Minibinder mutations against a Campylobacter ureolyticus ankyrin domain-containing protein

A phenylalanine on one of the target's helices stands out at this site, with the aromatic side chains of the binder's C-terminal end clustered around it. The target is an ankyrin domain-containing protein from Campylobacter ureolyticus, and the binder is a 74-residue minibinder with three helices. None of these binders has been made or tested, so structures and binding effects alike are predictions.

Target sequence: MKKMVLIAVLVFSFCIGSESKCNSQSERLLFAISSNNCKVAKEIVNKNPKIVFETNEYGADNMEVLFTYYYVLANYDLWQDYDFNCFLDTFLQAKPNLNFYTQELNLTPLGIVAGLPTSNKIEIFDKLLKAGADIKQMPLKDSDMEILYFAIYNKDLNLMEYLLKNGAPIKKDFFGRIIFEWLSSYKTKNQTNDEIEKIRKSKDFIQDRKWALQSVDIFLKYADIKDFSDKDRLGSINPLTYFNDIEFVKKLVNLGIFDDKKELLEKAINYAKENRRFEIAEILENLKAKKAFKVL

Starting binder: EREERKEELKEIIELMKIVDKLIESNPENDPKLRFIMKPLFFILLFLIREVSKDKIKEVFKKFKKFDNYDDFFK

The predicted pose of the binder on its target:
Amino acid sequence: MKKMVLIAVLVFSFCIGSESKCNSQSERLLFAISSNNCKVAKEIVNKNPKIVFETNEYGADNMEVLFTYYYVLANYDLWQDYDFNCFLDTFLQAKPNLNFYTQELNLTPLGIVAGLPTSNKIEIFDKLLKAGADIKQMPLKDSDMEILYFAIYNKDLNLMEYLLKNGAPIKKDFFGRIIFEWLSSYKTKNQTNDEIEKIRKSKDFIQDRKWALQSVDIFLKYADIKDFSDKDRLGSINPLTYFNDIEFVKKLVNLGIFDDKKELLEKAINYAKENRRFEIAEILENLKAKKAFKVL
Amino acid sequence: EREERKEELKEIIELMKIVDKLIESNPENDPKLRFIMKPLFFILLFLIREVSKDKIKEVFKKFKKFDNYDDFFK
């Protein structure tokens, strides 16, 4: 800890006679970012706005440094005293490209902000959208992961609603991730029914269930259940069946998760029977019988 | 380990603030203090690199679990 810092300072003290490359205003700006000195950053950028686009000897420009640094501060809970908005507002005056992937994270600025654990992330996200960040760009380089997944991963209901209102892409199979992400967190091998019932009574499970119910309600304002994939349907119903969530299964059935999906309904019935979830199996069998009667 | 990294980050950040203040208060110290700025920044970058990439890999790994949703709940 102190040893590494002291060693680094001492090593550079012995290098005082070496040729220096520390004269650029770009290096001063990087140091101002790192030391939370927005006053100096403003002075530098106001005098030379193009400095925001300059790359350092590591190939990173000042926007990339700002977002990467803030991400690290945020994940160590060191973000509260950092004046990120001052640096961001200052740099945005130069109208930078906001649709790049950082070298250290492989994320766009929008992707970094969507993944922040900070209370100010929606404010920052909104500034980036207004400055030209593309909400439709995949946030992780060379991946099919859409930005809306960060809201599911973090169980962030406010971010989910914000992203949907602002036109974040909704890819096929996305609905199934809501319930799967919740319940896969509680799945282990060889669980007994007693262990499952204990989990269902836990404070964290009940809180996550509330999030899942609210997320489904919000998501269905922006998506039509008739367009859901087989993965969406079984990837939601089967985890609920495994955890014996009768009321949530009823909710999805009543919303039409099995409308015109006779083959999938059979698979869900078989899954319920295989897992000895006989009340859920009966609910699904009764649905099957109702649909067969209507045809006749 | 995580708490050790956090304390290392705090110490580097505090040293950078001290150096930054000394440069602002007396511009004639700038060349000498810039020699110290570069190694402090290298240490900060090293800590940033050590910390950052595994979390995003974890996020993506969880994202990909749904590709095999039926096997996961067998």

That phenylalanine is target Phe180. Each variant carries binder mutations and is compared with the parent sequence, meaning the best design so far.

The first variant is Phe63→Tyr, in helix 2, where the original ring lies against target Asp144, Met145, Tyr149 and Arg177. In this model, the mutation appears to leave the binder no better or worse at binding. Tyrosine keeps those contacts and adds hydrogen bonds to target Asp144 and Glu146, which may only repay the cost of taking its hydroxyl out of water. Phe63 stays.

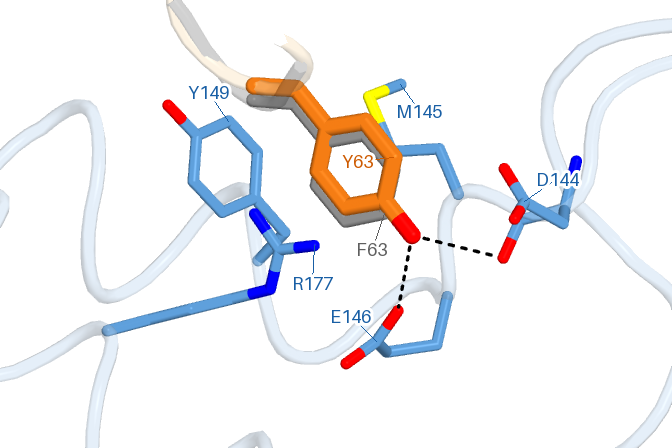
Phe63→Tyr with target Asp144, Met145, Glu146, Tyr149 and Arg177, showing the old side chain in gray, the new in orange and target residues in blue. Dashes in these pictures mark polar contacts in a single prediction; some don't hold up in repeat predictions, and the text doesn't count them.

Met16→Gln changes a helix 1 residue that rests on target Phe31, Ser34 and Ser35. It likely makes a looser binder than the parent sequence. Glutamine only grazes the serines and loses Phe31, suggesting that a polar amide fills this spot less well than methionine.

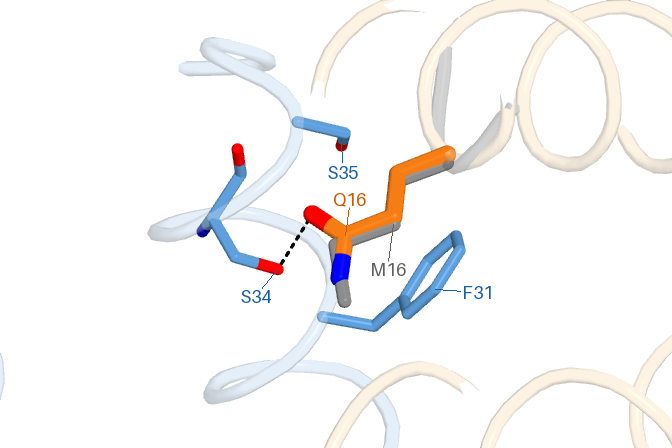
Met16→Gln with target Phe31, Ser34 and Ser35.

Met16→Gln/Phe72→Tyr pairs that mutation with one in helix 3, where Phe72 touches target Phe180, Ser184 and Lys187. Predicted affinity declines. Gln16 hydrogen-bonds to target Ser34, and Tyr72 retains only Phe180. Since Gln16 is unfavorable alone, the tyrosine's share is unclear.

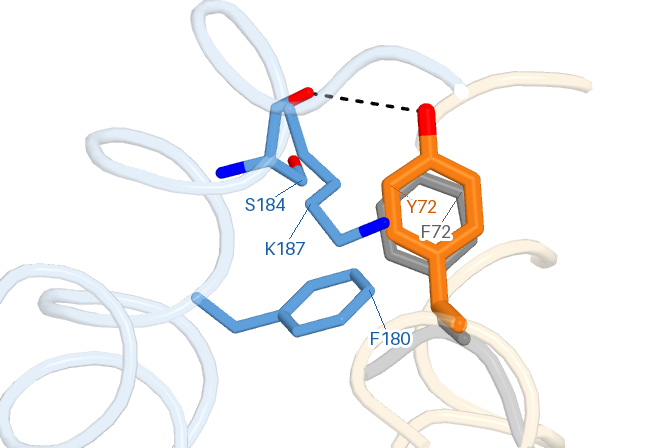
Phe72→Tyr with target Phe180, Ser184 and Lys187.

Phe60→Ile/Phe66→Leu replaces two helix 2 rings. Phe60 contacts target Leu140, Ser143 and Met145, while Phe66 sits among target Asp173, Gly176, Arg177, Phe180, Lys231 and Gly235. The computed call is worse. Ile60 keeps only Leu140, and Leu66 only Arg177 and Phe180. The smaller side chains probably underfill these sites, though their effects cannot be separated.

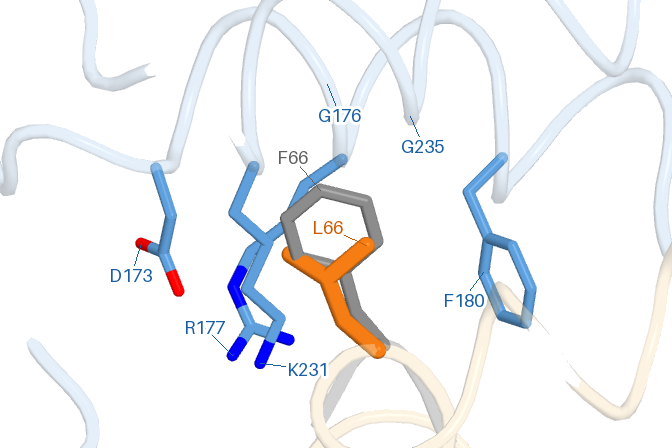
Phe66→Leu with target Asp173, Gly176, Arg177, Phe180, Lys231 and Gly235.

In Ile23→Lys/Glu58→Arg, the original residues, in helices 1 and 2, just brush target Arg28 and Tyr153 respectively. Binding is predicted to weaken. Arg58 remains marginal, but Lys23 brings a positive charge near Arg28, and salt bridges from binder Asp20 to Arg28 and binder Lys38 to target Glu57 disappear. Repulsion is a plausible cause, although neither mutation is tried alone.

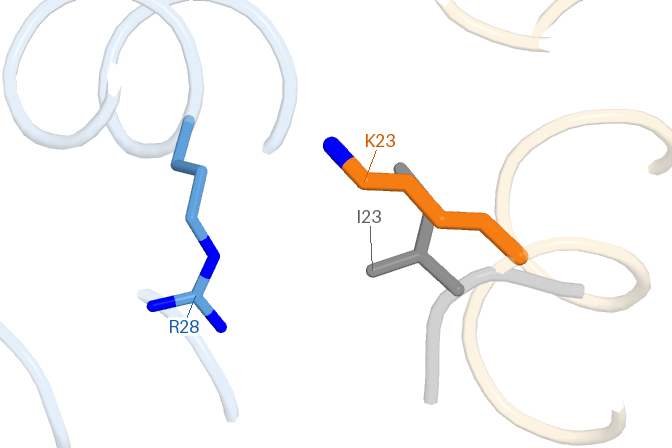
Ile23→Lys with target Arg28.

Asp30→Ser/Pro31→Tyr alters two residues early in helix 2, neither in steady contact with the target. In this model, the pair appears to leave the binder better at binding. Tyr31 lies against target Glu19 and hydrogen-bonds to it, while Ser30 stays free. Binder Arg34 and Phe41 gain contact with target Phe31 as helix 1 loses it, and binder Ile13 reaches target Tyr69. The gain could come from the new contacts or from a backbone freed of proline. Both mutations enter the parent sequence.

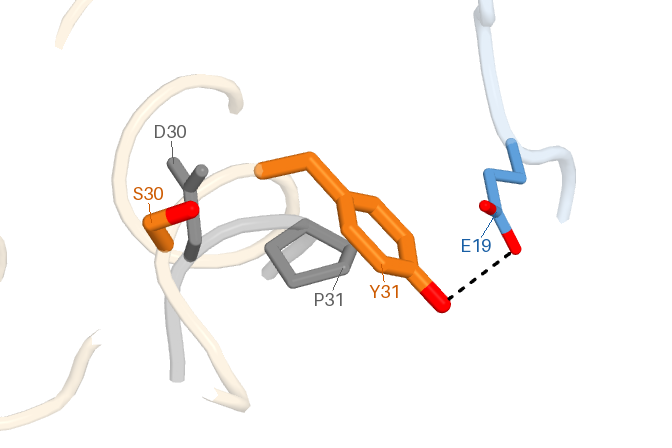
Asp30→Ser/Pro31→Tyr with target Glu19.

Next is Leu9→Met/Leu40→Val. Leu9, in helix 1, meets target Tyr76 and Leu78, whereas Leu40, in helix 2, has no stable target partner. The pair is predicted to make a far looser binder. The variant cannot be placed reliably on the target, so contacts offer no explanation. Disturbed packing within the binder is one possibility.

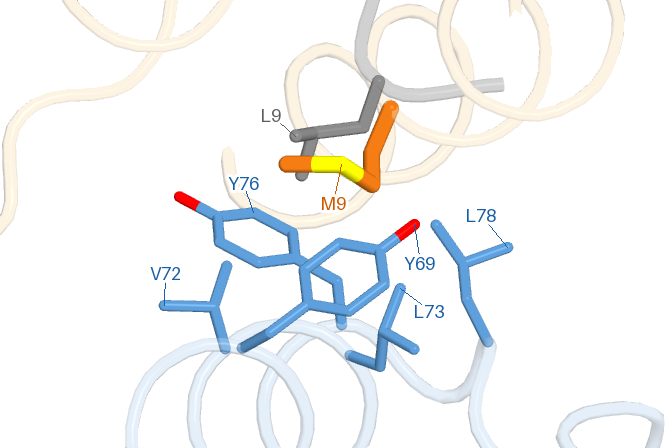
Leu9→Met, with the variant overlaid on the earlier design's pose, beside target Tyr69, Val72, Leu73, Tyr76 and Leu78.

Leu44→Arg changes a helix 2 residue lying against target Ser34 and Tyr69. Modelled affinity falls below that of the parent sequence. Arginine keeps both partners and hydrogen-bonds to Ser34, but binder Ile13 and Val51 lose target Tyr69 and Val72 respectively. Partly burying a charge probably costs more than the bond returns.

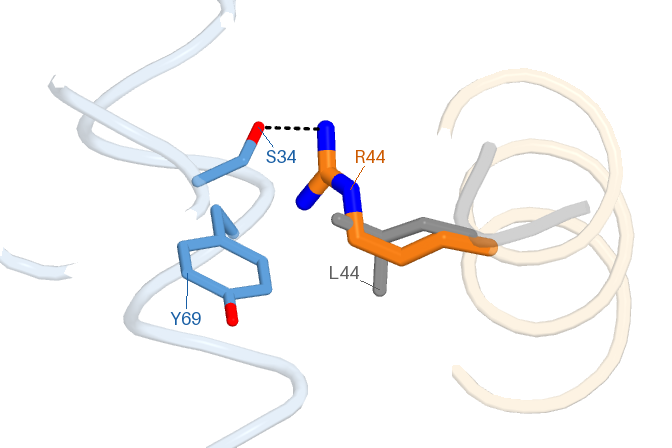
Leu44→Arg with target Ser34 and Tyr69.

Ser52→Ile sits midway along helix 2, where serine touches only target Leu105. The computed call is better. Isoleucine keeps Leu105 and also reaches target Thr68, Tyr71 and Val72, so its branched hydrocarbon seems to fill a largely nonpolar hollow that serine leaves open. Elsewhere, binder Arg34 gains a salt bridge to target Glu27. Ile52 is carried forward in the parent sequence.

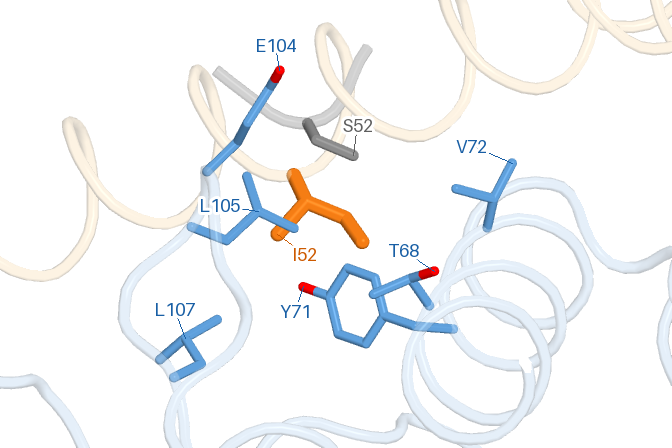
Ser52→Ile with target Thr68, Tyr71, Val72, Glu104, Leu105 and Leu107.

Lys6→Asp/Lys64→Arg changes two lysines. Lys6, in helix 1, lies along target Tyr76 and Leu78 and hydrogen-bonds to the Tyr76 backbone, while Lys64, in helix 2, forms a salt bridge with target Asp144. Binding is predicted to weaken greatly. Asp6 still touches and hydrogen-bonds to Tyr76 but loses the backbone bond and Leu78, and binder Arg2 and Arg5 let go of Tyr76. Arg64 keeps the salt bridge but sits near target Arg177. A loosened helix 1 and charge repulsion may both contribute.

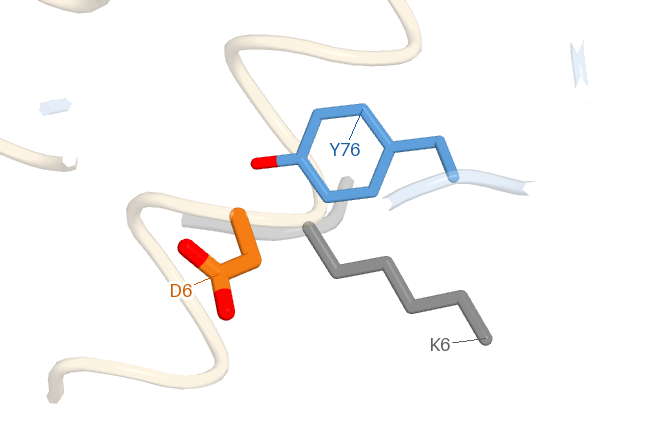
Lys6→Asp beside target Tyr76, with the old binder overlaid on the new pose.

Asn68→Tyr changes a residue in the loop before helix 3 that has no lasting target contact. In this model, it appears to leave the binder worse at binding. Tyrosine reaches target Gly176, Arg177 and Phe180 and hydrogen-bonds to target Asp232, but the pose shifts and distant contacts go, including binder Lys6's bond to target Tyr76. Accommodating the ring may compromise the fit elsewhere.

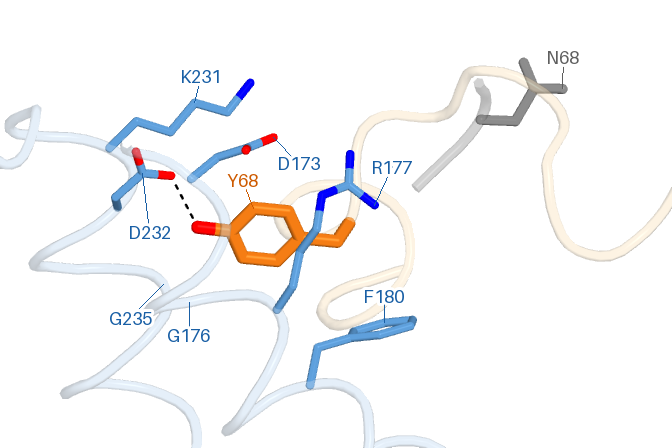
Asn68→Tyr near target Gly176, Arg177, Phe180 and Asp232, with the old binder overlaid on the new pose.

Met16→Phe returns to the methionine, which now touches target Ser34 and hydrogen-bonds through its backbone to target Ser35. The mutation is expected to make a looser binder. The ring touches both serines without that bond, and binder Lys17 and Glu24 lose target Ser35 and Val40 respectively. Its rigid bulk may nudge helix 1 out of place.

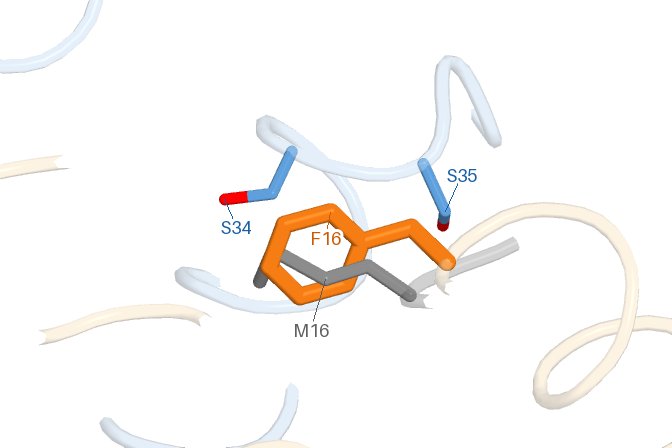
Met16→Phe with target Ser34 and Ser35.

Met16→Leu puts a branched side chain beside the same target serines. Predicted affinity declines from the parent sequence. Leucine contacts both and target Phe31, but binder Asp20 loses its salt bridge to target Arg28. Taken with glutamine and phenylalanine, this suggests that the position suits a side chain both nonpolar and slender.

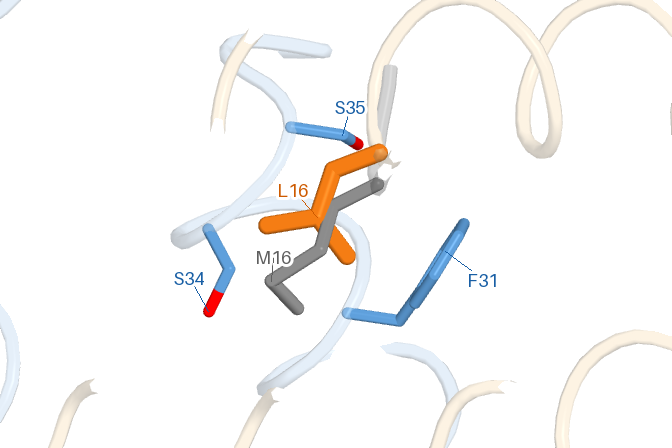
Met16→Leu with target Phe31, Ser34 and Ser35.

Arg34→His changes a helix 2 residue that touches target Asn23, Arg28 and Phe31, hydrogen-bonds to the target backbone at Asn23 and Ser24, and pairs with target Glu27. The computed call is about the same. Histidine keeps that packing and hydrogen-bonds to Glu27 and the backbone of target Cys22, apparently a fair exchange. Binder Ile13 loses target Tyr69 here too, so that loss alone probably does not explain the earlier declines. Arg34 stays.

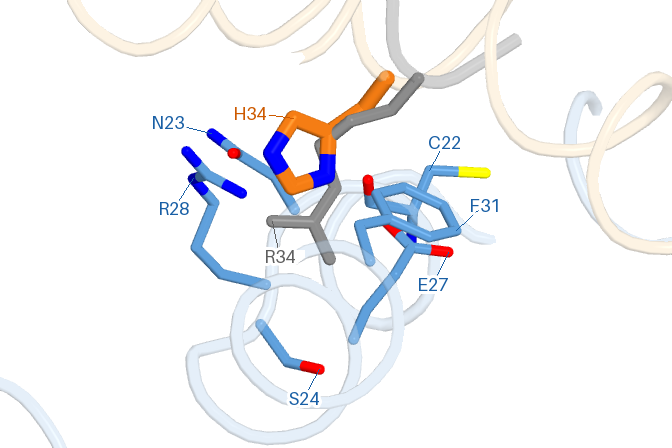
Arg34→His with target Cys22, Asn23, Ser24, Glu27, Arg28 and Phe31.

The best design overall is Asp30→Ser/Pro31→Tyr/Ser52→Ile, predicted to bind far better than the start. In its modelled complex, binder Tyr31 rests on target Asn23 rather than Glu19.

Final binder: EREERKEELKEIIELMKIVDKLIESNPENSYKLRFIMKPLFFILLFLIREVIKDKIKEVFKKFKKFDNYDDFFK

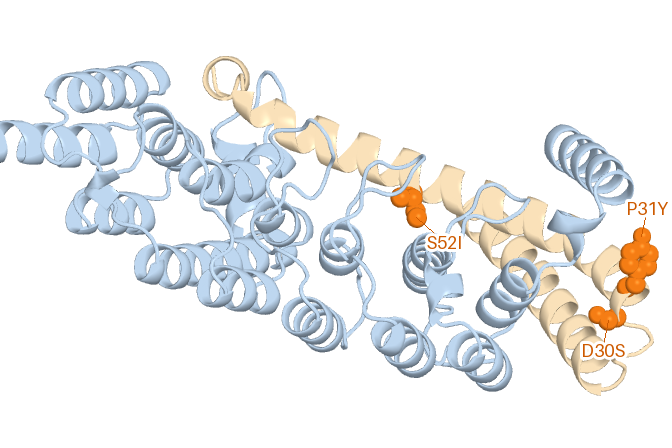
The final complex, with the target in pale blue, the binder in pale orange and side chains that differ from the start as orange spheres.

The predictions favor a binder with a branched nonpolar residue at position 52, against target Thr68, Tyr71, Val72 and Leu105, and serine and tyrosine together at 30 and 31. They favor keeping methionine at 16 and leucine at 44, both near target Ser34. Paired mutations suggest, less firmly, keeping Lys6 and Leu9 against target Tyr76, along with Leu40, Lys64 and the rings at 60 and 66. Binder Phe66, Tyr69, Phe72 and Phe73 surround target Phe180, though Tyr69 and Phe73 are never varied. Position 63 accepts phenylalanine or tyrosine, and 34 arginine or histidine. The predictions disfavor arginine at 44, tyrosine at 68 and, tentatively, positive charge close to target Arg28 or Arg177. An added hydrogen bond is not by itself a reason to expect tighter binding.